Editing a minibinder against acylphosphatase

The target is acylphosphatase from Gammaproteobacteria: MTQICQKVIVKGMVQGVGFRYHTCHEGLKLGLTGYAKNLYDGSVEVVACGDKGRVEALCEWLTQGPRTATVDSVTEEPCEQNTMYSGFEIR

The starting minibinder is: MSEEQRERKRREMEEQAREFVLVMGPYTKEVIEKRRNGTLTDREVSIYLQVAMAFPRQFERIANQ

Computed backbone of the complex, before any changes:
């Protein structure tokens, strides 16, 4: 069992379309913690922490997103591995 | 804070409210259906409540900026 934190930036038509809430729902179903945050440039920053396989599953789901969104890219960025989140937040 | 900044925040809050309705309407219908069918688990209730509670925190975050 390997615990990791992964940060990704999701670009596309991903704000105002329920993307963060669906991401929160998927993350909670996978037993992950973290957040989904709207950025000023129209992208969404997602941090997901938990089992490596479950984090990878969320990141794969993010490439498609919900039917209401259009995801153009999901890009990995550096993330602190020692951060603790109590749930999956909408920011 | 300028009038323009106040109007931008108001628009952001309205957009967040519309997004909440977009997500929570169908989700709530699903949860109600599972309750009626006897298939709703305690875990699913907990997840539903966590998602539903995220919206008030988002409004507080915007209002406090």
């Amino acid at each position: 069992m390997t615990q990791i934190c992964q940060k990704v930036i999701v670009k596309g038509m991903v704000q105002g379309v329920g993307f963060r809430y669906h991401t929160c729902h998927e993350g909670l179903k996978l037993g992950l913690t973290g957040y989904a945050k709207n950025l000023y440039d129209g992208s969404v920053e997602v941090v997901a922490c938990g089992d490596k396989g479950r984090v990878e599953a969320l990141c794969e789901w993010l490439t498609q997103g919900p039917r209401t969104a259009t995801v153009d890219s999901v890009t990995e960025e550096p993330c602190e591995q020692n951060t603790m989140y109590s749930g999956f937040e909408i920011r | 804070m300028s009038e323009e900044q106040r109007e931008r925040k108001r628009r952001e809050m309205e957009e967040q409210a519309r997004e909440f309705v977009l997500v929570m309407g169908p989700y709530t219908k699903e949860v109600i259906e599972k309750r009626r069918n006897g298939t709703l688990t305690d875990r699913e209730v907990s997840i539903y409540l966590q998602v539903a509670m995220a919206f008030p925190r988002q409004f507080e975050r915007i209002a406090n900026q």

All structures and binding effects here are computed rather than measured, so they may be mistaken.

The first mutant changes Glu19 to Tyr and Leu22 to Phe in the binder's first helix. Its parent, the starting design, has no reliable placement on the target, so the old contacts are unknown. With these two aromatics, the predicted association seems to deteriorate. The mutant cannot be placed reliably either, leaving no contacts to explain the drop. Only edits that improve on the parent are carried forward, so these are discarded.

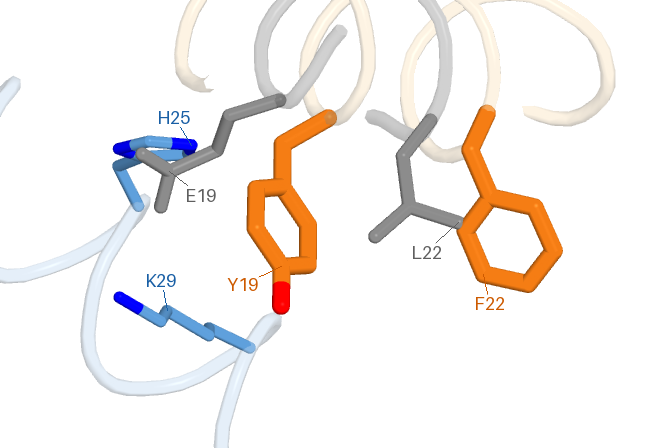
Binder Glu19 to Tyr and Leu22 to Phe in an overlay near target His25 and Lys29, with old side chains gray, new ones orange and target residues blue. Only one of the repeated predictions is pictured each time, with dashes for its possible hydrogen bonds; some don't hold up in repeat predictions, and the text doesn't count them.

Let's talk about Phe55 to Tyr, which adds a hydroxyl to a ring on the binder's second helix. It is predicted to hurt binding. The binder's position remains uncertain, and so does the cause.

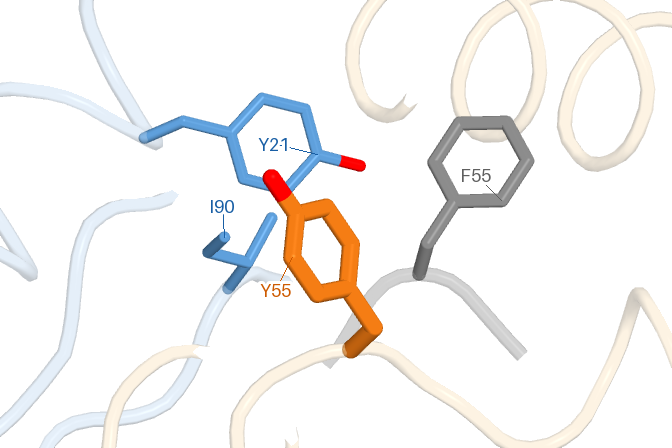
Binder Phe55 to Tyr, with target Tyr21 and Ile90.

Val51 to Leu and Arg61 to Trp put more hydrophobic bulk on the binder's second helix and remove a positive charge. Predicted binding goes down. The greasier surface brings no settled binding mode from which to read a reason.

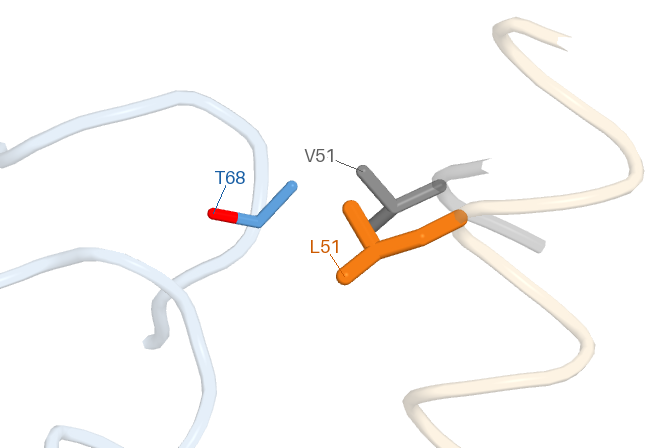
Binder Val51 to Leu in an overlay, with target Thr68.

If the binder is edited by Leu22 to Ala and Phe55 to Thr, shrinking a side chain on each helix, it is expected to bind less strongly. Losing nonpolar surface may matter, but the modelled complex is too uncertain to tell.

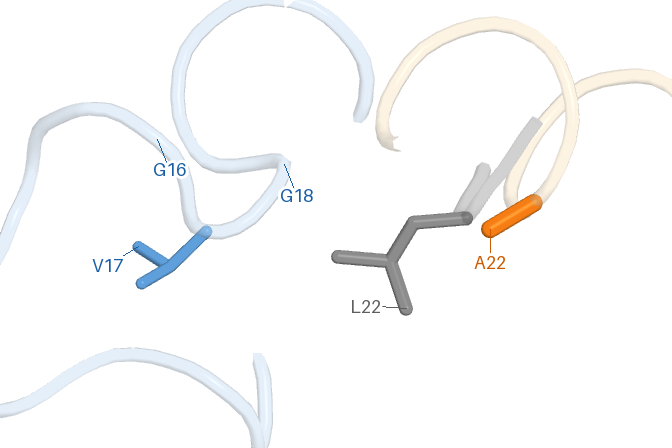
Binder Leu22 to Ala, with target Gly16, Val17 and Gly18.

The next mutant changes Phe55 to Asn and Gln58 to His, about a turn apart on the binder's second helix. Following these edits, the target is predicted to be bound worse than by the parent. Again there are no trustworthy contacts to interpret.

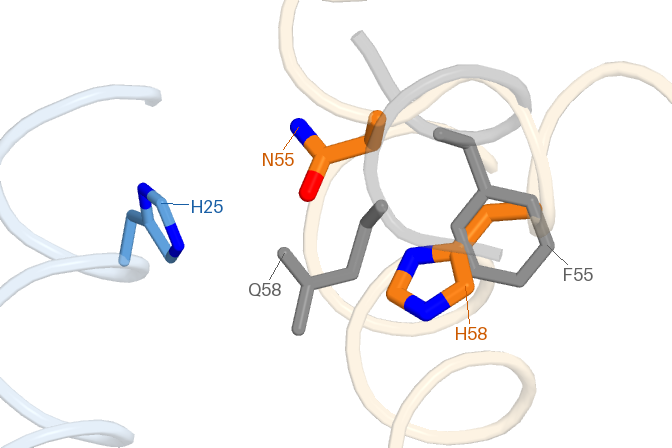
Binder Gln58 to His and Phe55 to Asn in an overlay, with target His25.

Gln16 to Asn shortens a side chain on the binder's first helix by one methylene and keeps its amide. With this edit, the predicted association seems to improve greatly. The binder now takes a well-defined position, and its Asn16 hydrogen bonds to target Tyr21. A shorter, less flexible side chain may hold the amide at a suitable distance from the tyrosine, though that bond alone hardly explains so large a change. This mutant becomes the parent.

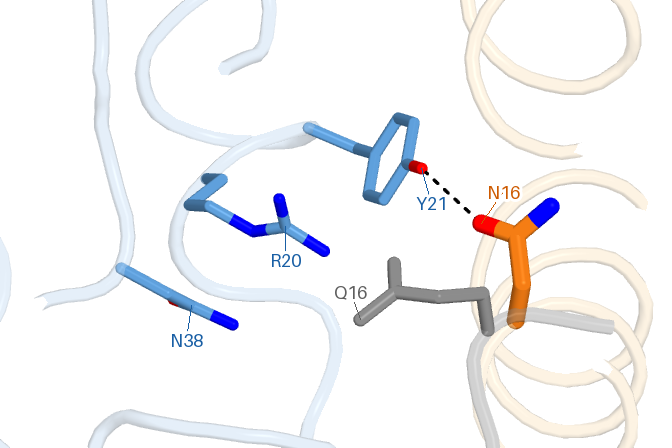
Binder Gln16 to Asn, with target Arg20, Tyr21 and Asn38.

Let's turn to Gln58 to Glu. In the parent, binder Gln58 rests against Ile90, on a target strand, and hydrogen bonds to its backbone. The edit is predicted to hurt binding. Glu58 lies against target Arg91 instead, perhaps because a carboxylate cannot donate a hydrogen bond as the amide can. Elsewhere, binder Asn16 switches its hydrogen bond from target Tyr21 to Arg20, binder Phe20 replaces Phe55 against target Tyr21, and binder Leu22 leaves target Thr68. The cost may lie in this wider rearrangement.

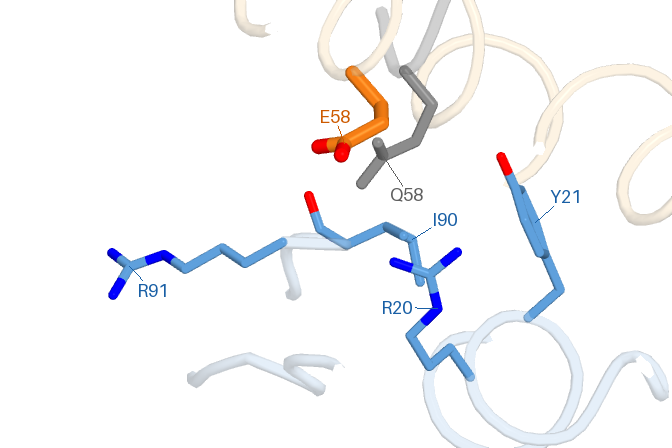
Binder Gln58 to Glu, with target Arg20, Tyr21, Ile90 and Arg91.

Leu22 to Glu and Tyr27 to Phe both alter the binder's first helix. Leu22 touches target loop residues Val17 and Thr68, while Tyr27 leans on target His25 and hydrogen bonds to it. Computed binding goes down. Glu22 finds no lasting partner, and Phe27 still meets His25 but lacks the hydroxyl for the bond. Binder Phe20 again replaces Phe55 at target Tyr21, and binder Arg61 reaches target Arg91. A charge probably suits the leucine's nonpolar setting poorly, but either edit could be responsible.

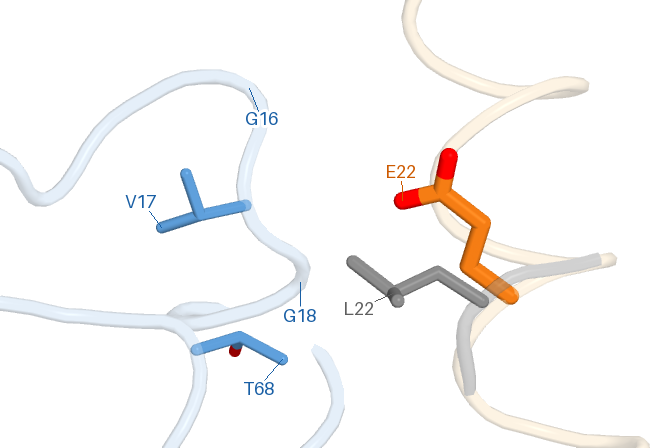
Binder Leu22 to Glu, with target Gly16, Val17, Gly18 and Thr68.

Next come Leu22 to Val, at the binder's contact with target Val17 and Thr68, and Val51 to Leu, where the binder sits against target His25. Edited this way, it is expected to bind much less strongly. Val22 makes no steady contact, while Leu51 touches target Cys24 as well as His25. Binder Asn16 trades target Tyr21 for Arg20, binder Phe20 takes over from Phe55 at Tyr21, and binder Gln58 stops resting on target Ile90. Binder Arg43 also ends up near the like charge of target Arg54. Too little reach on one helix and extra bulk on the other may shift the whole fit.

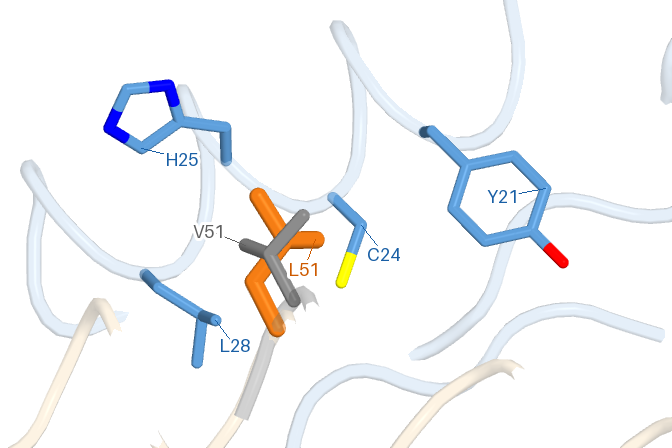
Binder Val51 to Leu, with target Tyr21, Cys24, His25 and Leu28.

Another mutant pairs Glu19 to Gln with Tyr27 to Ser. Binder Glu19 hydrogen bonds to the backbone of the target loop Gly16, Val17 and Gly18, nestles against both glycines and target Tyr21, and forms a salt bridge with target Arg20. Binder Tyr27 engages target His25. Following these edits, the target is predicted to be bound far worse than by the parent. The binder no longer has a clear position. Glutamine cannot make the salt bridge and serine offers little surface to His25, so both may contribute.

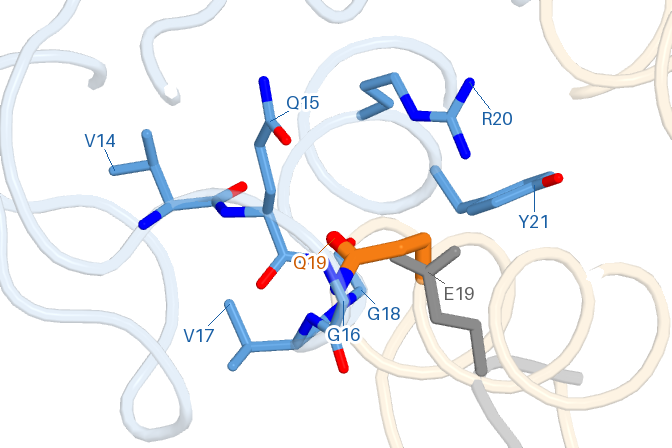
Binder Glu19 to Gln in an overlay, with target Gly16, Val17, Gly18, Arg20 and Tyr21.

Glu15 to Val changes a binder residue that touches target Gly16, and Arg43 to Glu changes one that hydrogen bonds to the backbone of target Leu28 and Lys29. With this pair, the modelled association seems to deteriorate. Val15 keeps the Gly16 contact, but Glu43 has no stable partner, and binder Leu22 loses target Thr68. Arginine can donate hydrogen bonds to exposed carbonyls at the end of a helix and glutamate cannot, which makes position 43 the likelier cause, although it is not tested alone.

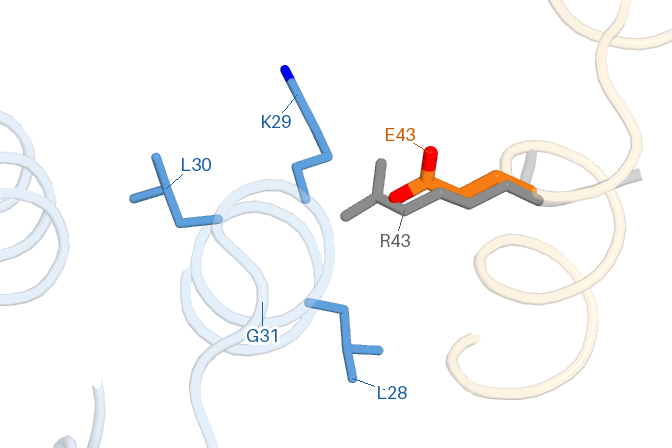
Binder Arg43 to Glu, with target Leu28, Lys29, Leu30 and Gly31.

Let's talk about Val51 to Glu, on the binder's second helix where it meets target His25. It is predicted to hurt binding badly. No dependable arrangement of the complex remains. The likely reason is that a carboxylate must shed water to fit against the target helix, in a space that suits a compact nonpolar group.

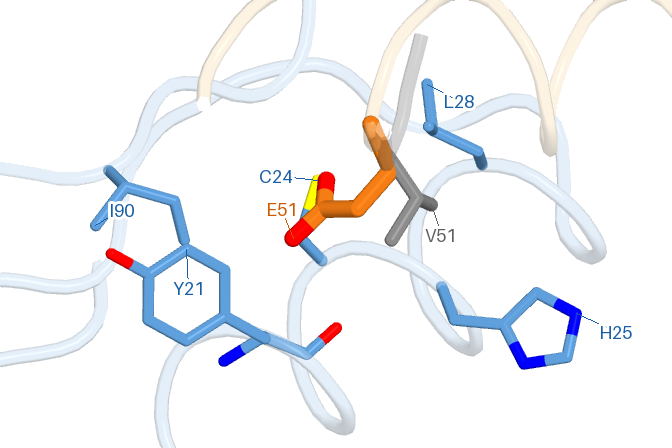
Binder Val51 to Glu in an overlay, with target Tyr21, Cys24, His25, Leu28 and Ile90.

Glu15 to Gln and Arg61 to Tyr each remove a charge from the binder. Glu15 touches target Gly16, and Arg61 sits near target Arg20, which is also positive. Predicted binding goes down sharply. Gln15 still touches Gly16, while Tyr61 has no consistent contact. Binder Asn16 moves its hydrogen bond from target Tyr21 to Arg20, and binder Ala54 and Gln58 lose their packing against target Tyr21 and Ile90, respectively. These indirect losses may outweigh any relief of charge repulsion.

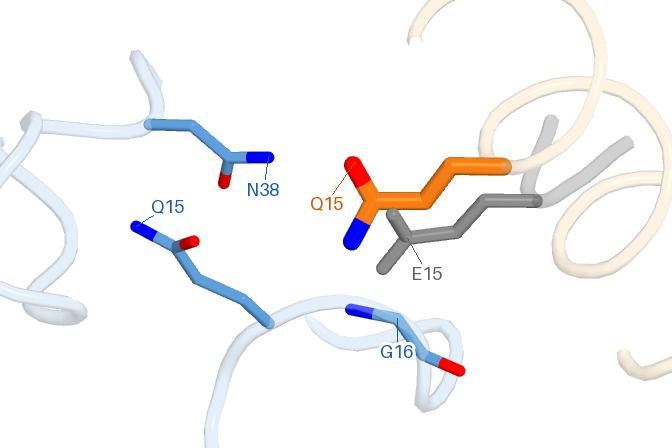
Binder Glu15 to Gln, with target Gln15, Gly16 and Asn38.

Glu19 to Trp replaces the binder's acid at the target's Gly16 to Gly18 loop and Arg20. If the binder carries this edit, it is expected to bind much less strongly. Its placement becomes uncertain. As a lone edit, this points directly to position 19: a bulky indole probably cannot fit against the loop, and it cannot supply the carboxylate's charge or hydrogen bond acceptors.

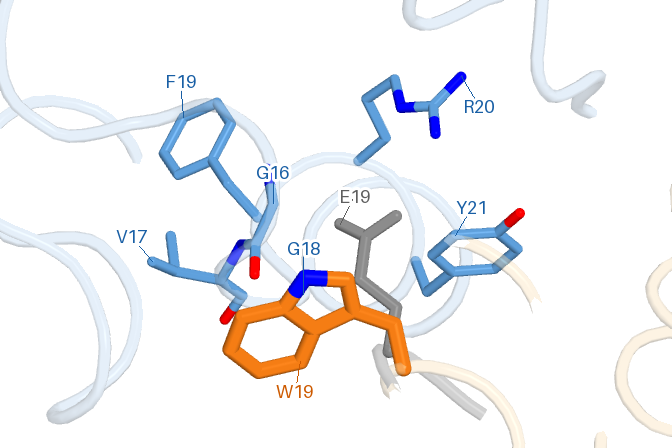
Binder Glu19 to Trp in an overlay, with target Gly16 through Tyr21.

Glu19 to Ile changes the same loop-binding residue, and comes with Phe55 to Tyr, where the binder's ring lies against target Tyr21. Following these edits, the target is predicted to be bound worse than by the parent. The binder docks differently, with Ile19 against target His25, Leu28 and Lys29, and Tyr55 without a regular partner. Without the acid, there may be little to hold the first helix at the loop.

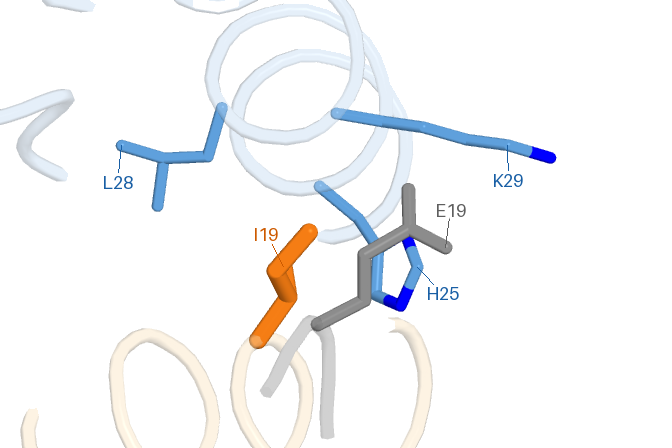
Binder Glu19 to Ile in an overlay, with target His25, Leu28 and Lys29.

Arg61 to Trp now appears alone, replacing the binder's positive charge near target Arg20. With this edit, the predicted association seems to deteriorate severely. The binder cannot be placed with confidence. The parent's contacts do not explain this, since removing a like charge looks helpful on paper. The site may need a flexible, polar side chain.

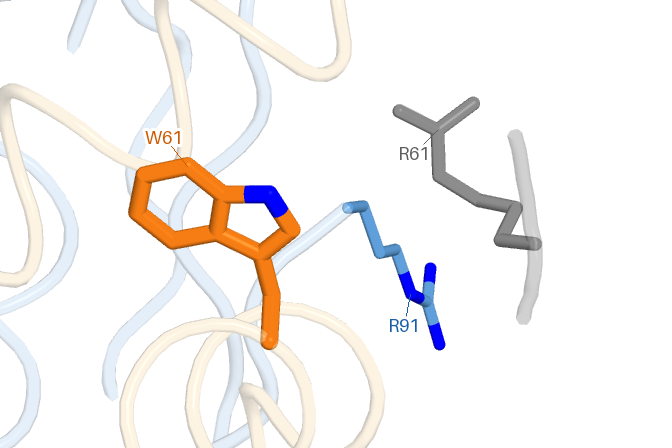
Binder Arg61 to Trp in an overlay, with target Arg91.

Let's consider Glu19 to Gln with Gln58 to Glu. Together they move a negative charge from the binder's contact with the target's glycine-rich loop and Arg20 to its contact with target Ile90. The swap is predicted to hurt binding greatly, and it leaves no well-defined complex. Net charge is unchanged, which suggests that the location of the acid is what counts.

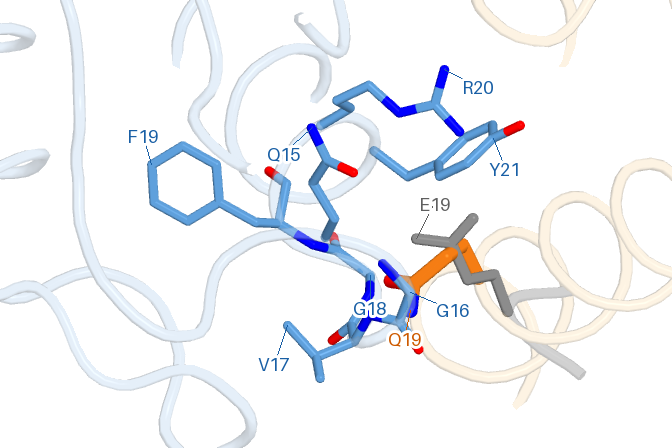
Binder Glu19 to Gln in an overlay, with target Gln15 through Tyr21.

Tyr27 to Leu and Gln58 to Glu replace binder residues that both touch and hydrogen bond to the target, at His25 and Ile90 respectively. Predicted binding goes up, and this mutant becomes the parent. Leu27 stays against His25 without a hydrogen bond, and Glu58 forms a salt bridge with target Arg20. Binder Glu19 gains close contact with target Val17, while binder Leu22 loses target Thr68.

Gln58 to Glu alone lowers predicted binding from the same parent, so Leu27 makes the difference when Glu58 is present. Perhaps the smaller side chain lets the binder settle so that the acid reaches Arg20. Whether Leu27 would help by itself is unknown.

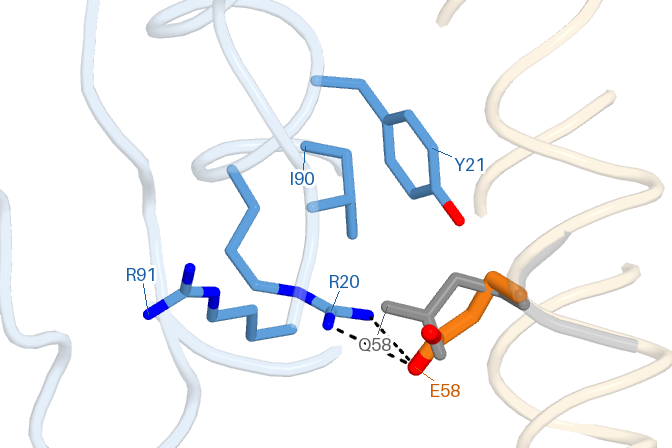
Binder Gln58 to Glu, with target Arg20, Tyr21, Ile90 and Arg91.

Gln50 to Gly and Arg61 to Leu alter the second helix of the new parent, where Gln50 rests on target Leu28 and Arg61 lies along target Arg91. If the binder takes these edits, it is expected to bind much less strongly. Its position on the target is no longer clear. Glycine removes a contacting side chain and can loosen a helix, while leucine lacks arginine's reach and polarity, so either may be at fault.

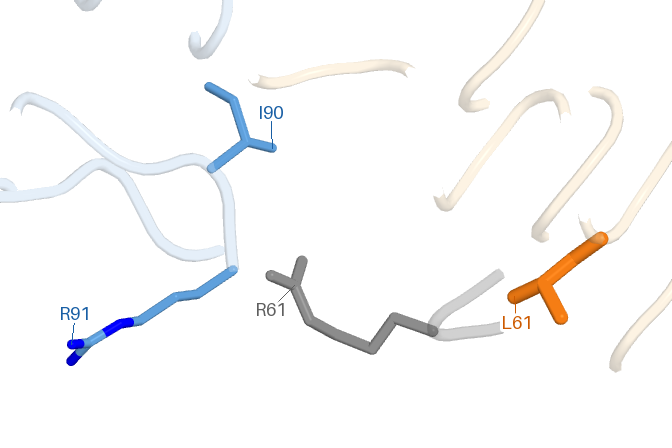
Binder Arg61 to Leu in an overlay, with target Ile90 and Arg91.

The best design overall carries Gln16 to Asn, Tyr27 to Leu and Gln58 to Glu. It is predicted to bind far better than the start, with a confidently modelled interface. Its sequence is: MSEEQRERKRREMEENAREFVLVMGPLTKEVIEKRRNGTLTDREVSIYLQVAMAFPREFERIANQ

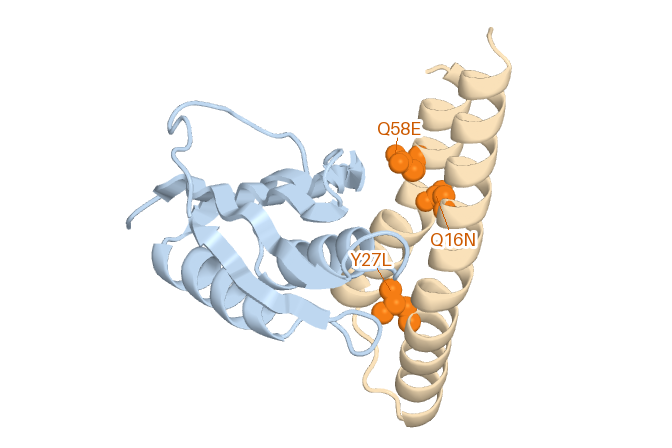
The whole final complex, with the target pale blue, the binder pale orange and the side chains that differ from the start as orange spheres.

On the binder's first helix, the predictions favor a glutamate at position 19, where it meets the backbone of the target's glycine-rich loop and pairs with target Arg20. Every mutant that replaces it fares worse. They also favor the short amide of Asn16 for bonding to target Tyr21. Nonpolar side chains complete this face: binder Leu22 on target Val17, binder Val23 on target Gly18, Tyr21 and His22, and binder Leu27 on target His25.

On the second helix, they favor a compact nonpolar Val51 against target His25, with binder Ala54 and Phe55 against target Tyr21. Binder Ile47 and Gln50 cover target Leu28, and binder Arg43 hydrogen bonds to the backbone of target Leu28 and Lys29. Binder Arg61 is favored beside target Arg91, and binder Glu58 offers target Arg20 another acid, though it is favored here only together with Leu27.

The clearest things to avoid, by these predictions, are losing the acid at binder position 19, putting an acid at 51 and placing a large aromatic at 61. Paired edits also caution, less directly, against replacing binder Leu22, reversing the charge at 43 or putting glycine at 50.